The target is a DUF192 domain-containing protein from Candidatus Gottesmanbacteria, and the sequence shown may be a single domain of it.

Target: MFIFLAVLLFVFYFTRSNKNPTSVVTINDKNISVEVADTDEERTRGLSGRKSLEENHGMLFIFPQKSIQRFWMKDMNFPIDIVWIDGDKIVGFDEYIPPEGSTPQKIYSSPLPVNKVLELPSGTVEDIKIKKGDKLILSLSS

The starting design is a helical minibinder of 63 residues: MDEKLARLIRENPELKELFDKHGRSHNTATVVKVLSKYLEKNDDPEVRALYEEFKEQYEKEQQ

The predicted pose of the binder on its target:
Amino acid sequence: MFIFLAVLLFVFYFTRSNKNPTSVVTINDKNISVEVADTDEERTRGLSGRKSLEENHGMLFIFPQKSIQRFWMKDMNFPIDIVWIDGDKIVGFDEYIPPEGSTPQKIYSSPLPVNKVLELPSGTVEDIKIKKGDKLILSLSS
Amino acid sequence: MDEKLARLIRENPELKELFDKHGRSHNTATVVKVLSKYLEKNDDPEVRALYEEFKEQYEKEQQ
């Protein structure tokens, strides 16, 4: 009986904590669980080497200063969408970006200086109908 | 300017190696820094011209 209760508590705790270990992004009333990359090491690593992203999951890059951000698909293994964000405002996006090998073929740039970049599974921008000017709400756990 | 940068990186293994150290994202300050570092060892007029373009962009971003 006691062991059964401990298993139930573990399952409850585990399922509760799997929703979003760090943050949730809301766009158009849709919640996206994100890993936040806001240190140099985290941003450098990004999604490189991963096999896929789960549905309704993404990575939010946070930069200390606004700049034109340039991303390439070196060492990526799956296609993505990129959303360019100035403060809480979506200023652009690039959709259905194919993975590339070790040598970049294309650089994807923000249309103006931004301080956040959201990487999503390919097709998410279309699925949740993201438009330029939409607001992003970030709910940090800390 | 981004197409020119991408082409130069594809054609130039030394330049690619310098950019690889910064992972998948490169802001304007990083591009300026990497191109400047490359130019310290290499007299390359095309890279120098691109460096000047990115310096101008960096200055505009500071406004």

The site centres on the target's stretch from Ser67 to Met76, which includes Arg70, Phe71, Trp72 and Lys74, and on a second stretch from Ser102 to Ser109. The binder's first two helices meet the region around Trp72, the loop that follows runs alongside Arg70 to Trp72, and helices 3 and 4 reach toward Ser67. All structures here, and every gain, loss or tie, are computational estimates rather than measurements.

## Variant 1: Met1 and Lys16

The binder with Met1 to Tyr and Lys16 to Ser is predicted to be a weaker hit than the running best, here the starting design. Lys16, in helix 2, sits near the like charge of the target's Lys74, but it also hydrogen-bonds to the Ser102 backbone and rests against Thr103. Serine gives up all of this and only grazes Trp72, while Tyr1 loses methionine's faint touch on Arg70. Lost contact may outweigh the relief from repulsion, though the two changes cannot be separated.

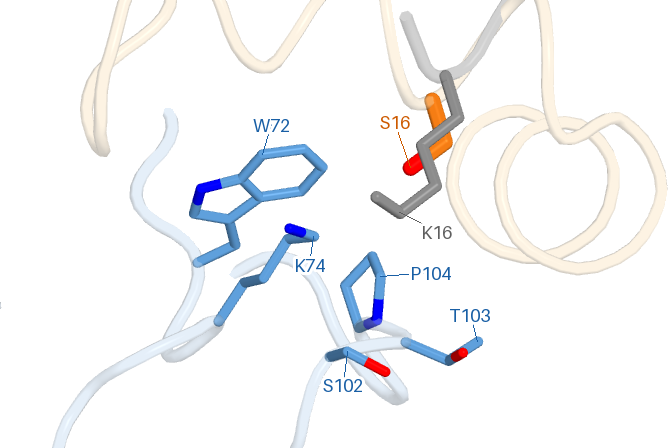
Binder Lys16 to Ser, with the old side chain in gray, the new one in orange, and the target's Trp72, Lys74 and Ser102 to Pro104 in blue. Dashes in these pictures mark polar contacts in a single prediction; the description keeps to bonds found in a majority of the models.

## Variant 2: His26 and Gln57

The expected effect of His26 to Asn and Gln57 to Glu on binding is essentially nothing. In the binder's loop, Asn26 keeps the backbone hydrogen bond to the target's Arg70 but loses histidine's contact with Trp72. In helix 4, Glu57 turns a hydrogen bond with Arg70 into a salt bridge and leans on Ile68. These effects may cancel, or each may be small. Neither change is kept.

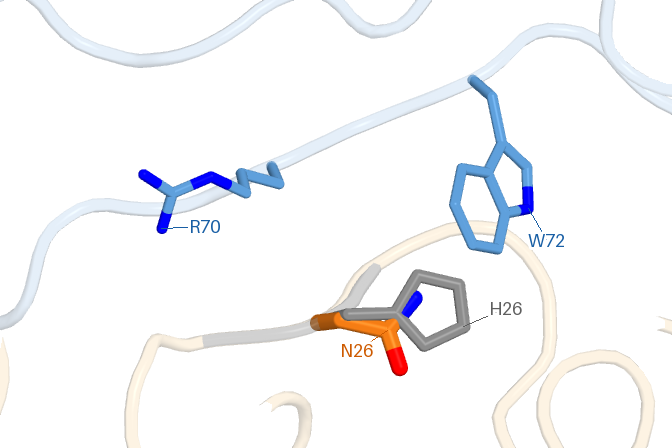
Binder His26 to Asn, with the target's Arg70 and Trp72.

## Variant 3: Ala6 and His22

Swapping in Ala6 to Ile and His22 to Tyr is predicted to give a stronger binder. Ala6, in helix 1, reaches only the target's Ile107, whereas the larger, branched isoleucine lies along Pro104 to Ile107. Tyr22 merely brushes Thr44, as histidine does. The added nonpolar contact at position 6 is the likelier cause, although it is not tested alone. Both changes enter the running best.

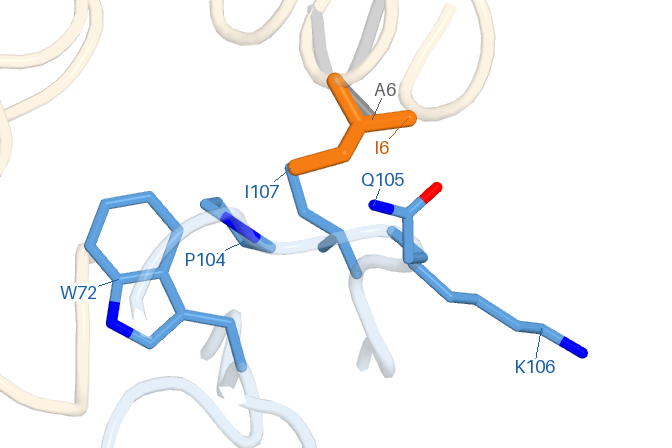
Binder Ala6 to Ile, with the target's Trp72 and Pro104 to Ile107.

## Variant 4: Ala29

Ala29 to Ser is computed to be binding-neutral. This position in binder helix 3 makes no lasting contact with the target as either residue, so the new hydroxyl has no evident partner there. Alanine stays.

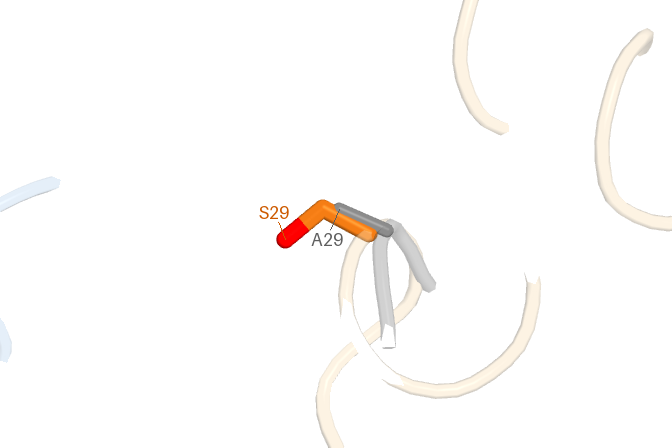
Binder Ala29 to Ser, with no target residue near enough to draw.

## Variant 5: Lys16

Predicted binding improves under Lys16 to Leu. The binder loses its hydrogen bond to the target's Ser102 backbone, but it also sheds the positive charge beside Lys74, and leucine settles against Trp72, Lys74 and Pro104. Serine removes the same charge in variant 1 without a net benefit, which suggests that filling this space with hydrocarbon matters too. Leu16 is carried forward.

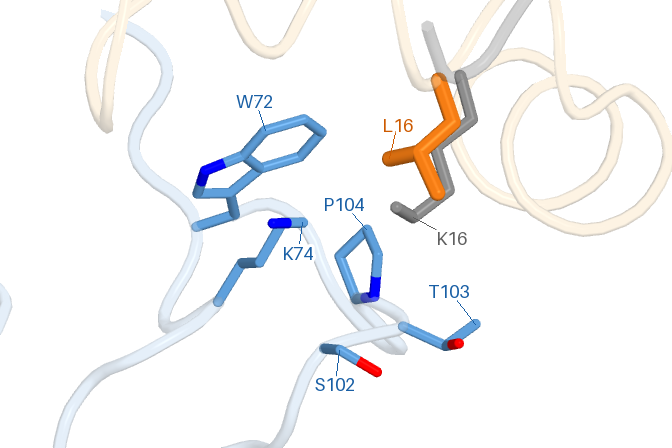
Binder Lys16 to Leu, with the target's Trp72, Lys74 and Ser102 to Pro104.

## Variant 6: Asp2 and Phe19

The binder with Asp2 to Tyr and Phe19 to Ala is modelled as a much weaker hit than the running best. Tyr2, in helix 1, lies against the target's Arg70 and Ile107, but lacks aspartate's salt bridge to Arg70 and hydrogen bond to Ser109. Ala19, in helix 2, still touches Trp72, with only a methyl group in place of an aromatic ring. The binder's Asn27 and Thr28 also lose contacts with Ser67. Either change could be responsible, and both are dropped.

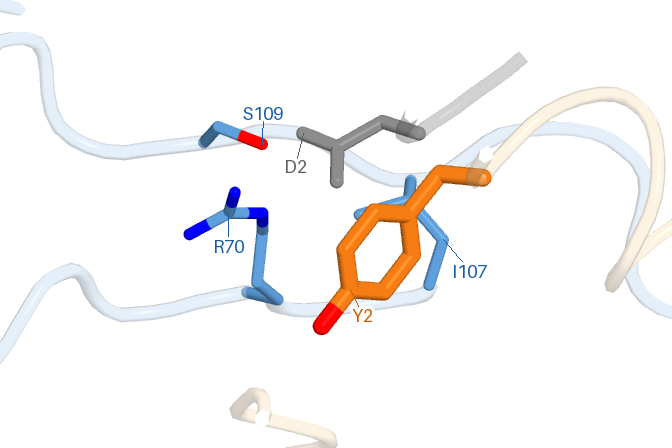
Binder Asp2 to Tyr, with the target's Arg70, Ile107 and Ser109.

## Variant 7: His26

What His26 to Leu does to predicted binding is reduce it. Leucine keeps both the backbone bond to the target's Arg70 and the contact with Trp72, so its own contacts do not explain the result. Nearby, the binder's Ser25 gains a hydrogen bond to Gln69, while Asp20, Arg24 and Asn27 lose packing against Lys74, Trp72 and Ser67, respectively. The loop may sit less well as a whole, and histidine stays.

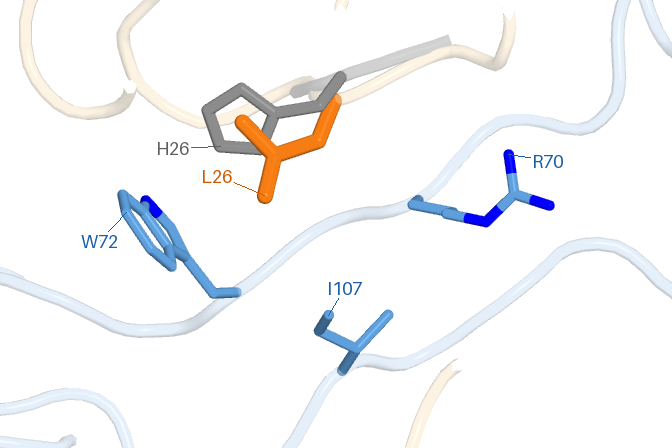
Binder His26 to Leu, with the target's Arg70, Trp72 and Ile107.

## Variant 8: Asp2, Arg24 and Glu61

Swapping in Asp2 to Val, Arg24 to Gly and Glu61 to Val is expected to leave a far weaker binder. The variant cannot be placed reliably on the target, so only what is removed can be described. Arg24, in the binder's loop, lies against the target's Phe71, Trp72 and Met76 and forms a salt bridge with Glu119. Glycine has no side chain for this and makes a loop more flexible. The valines cannot supply the polar bonds of Asp2, or those of Glu61 to Ser67 and Ile68. Arg24 is a plausible main loss, but it is not isolated.

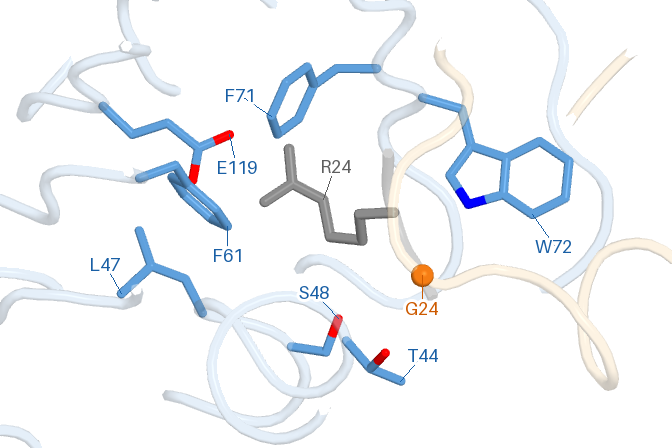
Binder Arg24 to Gly, laid onto the earlier design's pose, with target residues including Phe71, Trp72 and Glu119.

## Variant 9: Glu11

Glu11 to Lys is neutral for predicted binding. Neither side chain at this position in binder helix 1 holds a contact with the target, which probably explains why even a charge reversal passes unnoticed. Glutamate is retained.

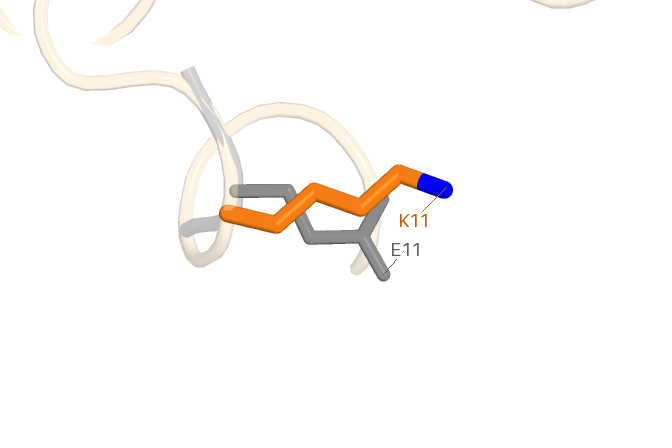
Binder Glu11 to Lys, with no target residue within drawing range.

## Variant 10: Asp2

Computed binding is preserved under Asp2 to Arg. The binder's new arginine rests against the target's Ile107 and Ser109, and both the Arg70 salt bridge and the Ser109 hydrogen bond disappear. Those bonds may be worth little, as is common near a helix end where water competes for them, or the new packing may compensate. Aspartate stays.

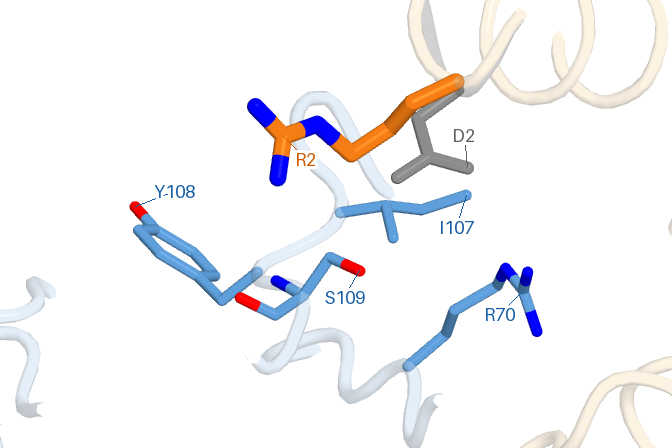
Binder Asp2 to Arg, with the target's Arg70 and Ile107 to Ser109.

## Variant 11: Asp2

The binder with Asp2 to Ala is predicted to be a comparable hit to the running best, and is not adopted. Alanine keeps only the contact with the target's Ile107 and offers little in compensation, so aspartate's polar bonds appear dispensable. This shifts suspicion in variants 6 and 8 toward the accompanying changes, though tyrosine or valine could carry costs of their own.

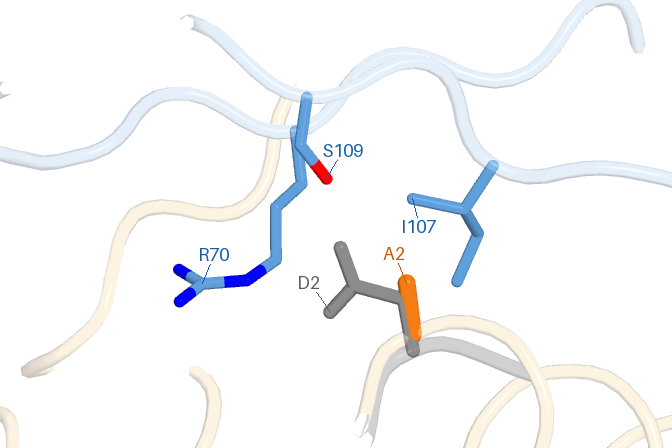
Binder Asp2 to Ala, with the target's Arg70, Ile107 and Ser109.

## Variant 12: Ser25, His26 and Thr30

Together, Ser25 to Ile, His26 to Leu and Thr30 to Ile are predicted to improve binding. Ser25 touches only the target's Phe71, whereas isoleucine extends into a largely aromatic patch formed by Phe61, Phe63, Phe71 and Arg43. Leu26 keeps its backbone bond and now lies against Arg70, Phe71 and Trp72, and the binder's Asn27 gains a hydrogen bond to Gln69. Position 30, in helix 3, stays clear of the target.

Because Leu26 alone is unfavorable in variant 7, its value seems to depend on its neighbours. Ile25 is the likeliest source of the gain, though no variant isolates it. All three changes join the running best.

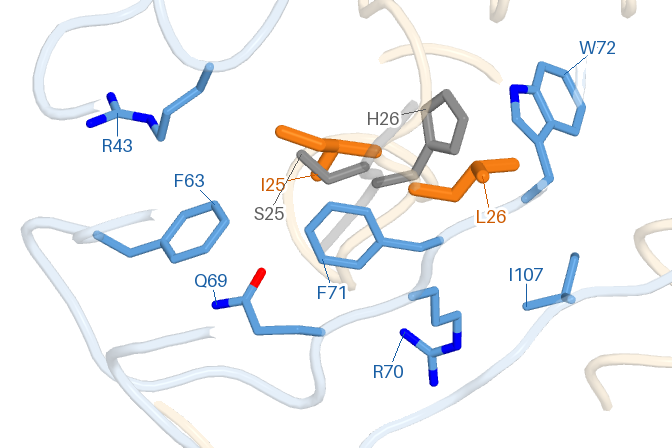
Binder Ser25 to Ile and His26 to Leu, with target residues including Arg43, Phe63, Arg70, Phe71 and Trp72.

## Variant 13: Leu26 and Gln57

Swapping in Leu26 to Phe and Gln57 to Asn is computed to leave a weaker binder. Phenylalanine keeps the backbone bond and reaches the target's Ile107, but loses Phe71. On either side, the binder's Ile25 parts from Arg43 and Asn27 from Gln69, as though the larger ring shifts the loop. Asn57 gives up only a glancing contact with Ile68, but may contribute. Neither change is kept.

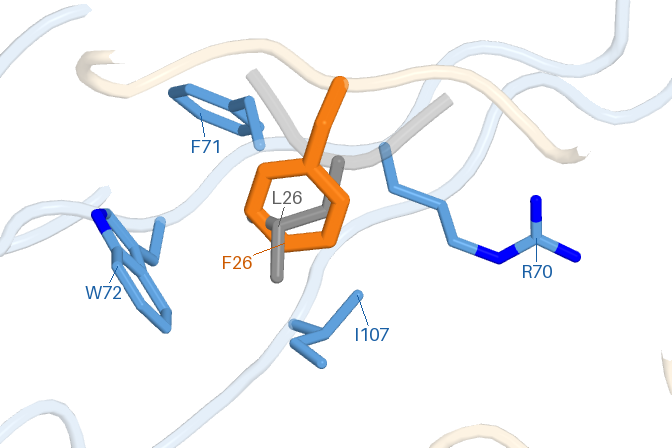
Binder Leu26 to Phe, with the target's Arg70 to Trp72 and Ile107.

## Variant 14: Asp20, Ile25 and Thr28

The combination of Asp20 to Ser, Ile25 to Val and Thr28 to Ile is a large predicted loss for binding. Ser20, in helix 2, reduces a salt bridge with the target's Lys74 to a hydrogen bond, although it also removes a like charge near Asp75. Valine, one carbon smaller than isoleucine, keeps Phe63 and Phe71 but no longer reaches Arg43 or Phe61. Ile28, in helix 3, loses threonine's hydrogen bonds to Ser67 and Arg70, and the binder's Glu61 loosens its hold on Ser67 and Ile68. The cost cannot be divided among the three changes.

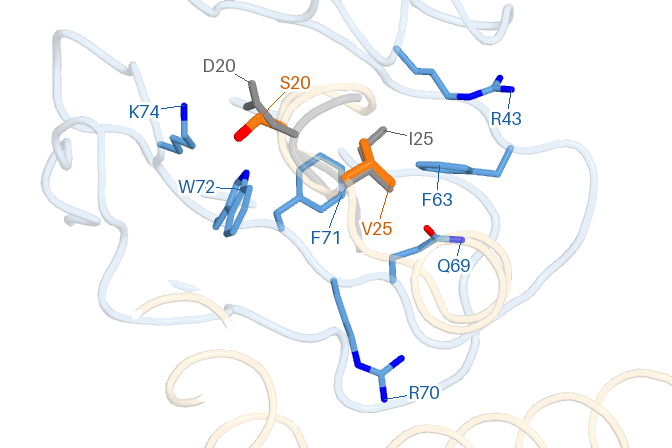
Binder Ile25 to Val and Asp20 to Ser, with target residues including Arg43, Phe63, Phe71 and Lys74.

## Variant 15: Phe19

Modelled binding is severely impaired under Phe19 to Arg. Arginine still touches the target's Trp72, but it puts a flexible, charged chain in place of a nonpolar ring, in a region that also holds the positive Lys74. The binder loses hydrogen bonds from Gly23 to Trp72 and from Arg10 to the Gln105 backbone. Taken with variant 6, this suggests that Phe19 helps seat the binder around Trp72, and that contact alone is not enough.

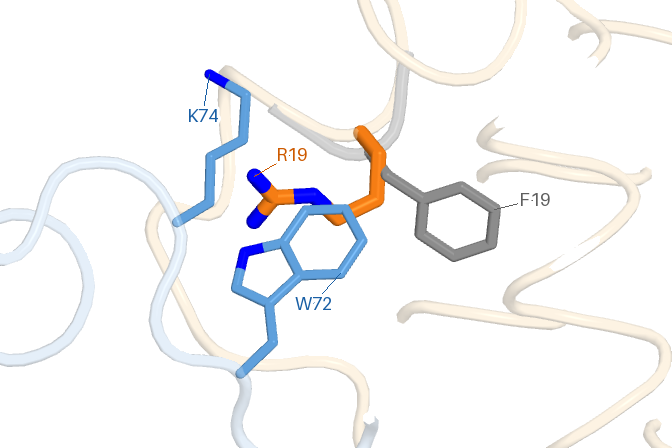
Binder Phe19 to Arg, with the target's Trp72 and Lys74.

## Variant 16: Asp2, Arg10 and Phe19

The binder with Asp2 to Glu, Arg10 to Thr and Phe19 to Ile is expected to be a weaker hit than the running best. Glu2 preserves all of aspartate's interactions, making it an unlikely cause. Thr10, in helix 1, touches the target's Thr103 but loses arginine's contact with Pro104 and hydrogen bond to the Gln105 backbone. Ile19 still meets Trp72, though without a flat ring, and the binder's Leu16 slips off Pro104. Position 10, position 19 or both probably account for the decline.

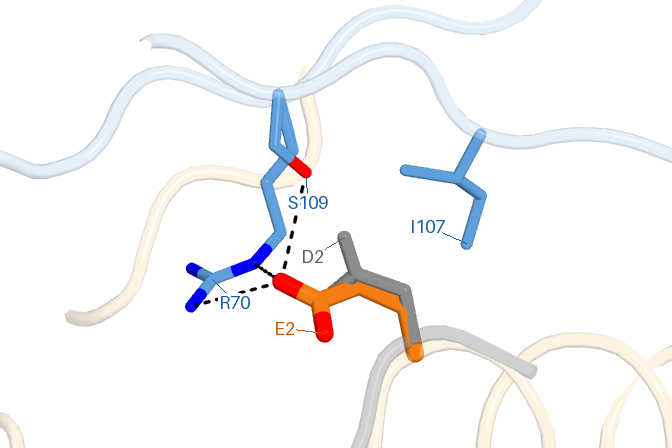
Binder Asp2 to Glu, with the target's Arg70, Ile107 and Ser109.

## Variant 17: Leu5 and Arg10

The predicted effect of Leu5 to Met and Arg10 to Phe is to reduce binding. In helix 1, Met5 only skims the target's Arg70 and Ile107, where leucine sits against Ile107. Phe10 contacts Trp72, Thr103 and Pro104 but cannot hydrogen-bond to the Gln105 backbone. Meanwhile, the binder's Ile6 loses Pro104 and Gln105, and Leu16 loses Trp72. The ring may displace useful neighbours, although Met5 could share the cost.

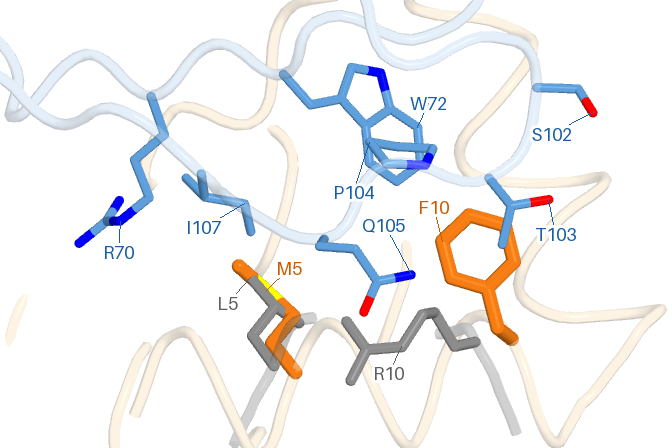
Binder Arg10 to Phe and Leu5 to Met, with target residues including Trp72, Pro104, Gln105 and Ile107.

## The resulting design

The best design overall is variant 12, which has a confidently modelled interface and is predicted to bind far better than the start. It carries Ala6 to Ile, Lys16 to Leu, His22 to Tyr, Ser25 to Ile, His26 to Leu and Thr30 to Ile.

Final sequence: MDEKLIRLIRENPELLELFDKYGRILNTAIVVKVLSKYLEKNDDPEVRALYEEFKEQYEKEQQ

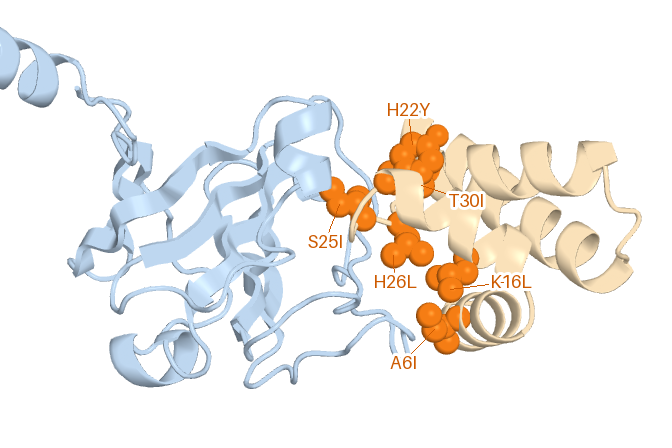
The whole final complex, with the target in pale blue, the binder in pale orange, and side chains that differ from the start as orange spheres.

## What this target wants

The predictions favor a nonpolar surround for the target's Trp72 and Pro104, built from the binder's Ile6, Ile9, Leu16 and Phe19, with Leu5 against Ile107. Single changes support leucine over lysine at 16 and phenylalanine over arginine at 19. In the loop, the favored arrangement is isoleucine at 25, reaching the target's phenylalanine patch, with leucine beside it at 26 and backbone hydrogen bonds to Arg70 and Trp72.

On evidence from combined changes only, the predictions also favor keeping the binder's polar anchors: Arg10 to the Gln105 backbone, Asp20 to Lys74, Arg24 to Glu119, and Thr28 and Glu61 around Ser67. Positions 2, 11 and 29 tolerate the single changes tried. The predictions weigh against positive charge at 16 or 19, and against leucine at 26 without its accompanying changes. Less certainly, they disfavor smaller side chains at 19, 24 or 25, and bulky rings at 10 or 26, whose new contacts come with losses for their neighbours.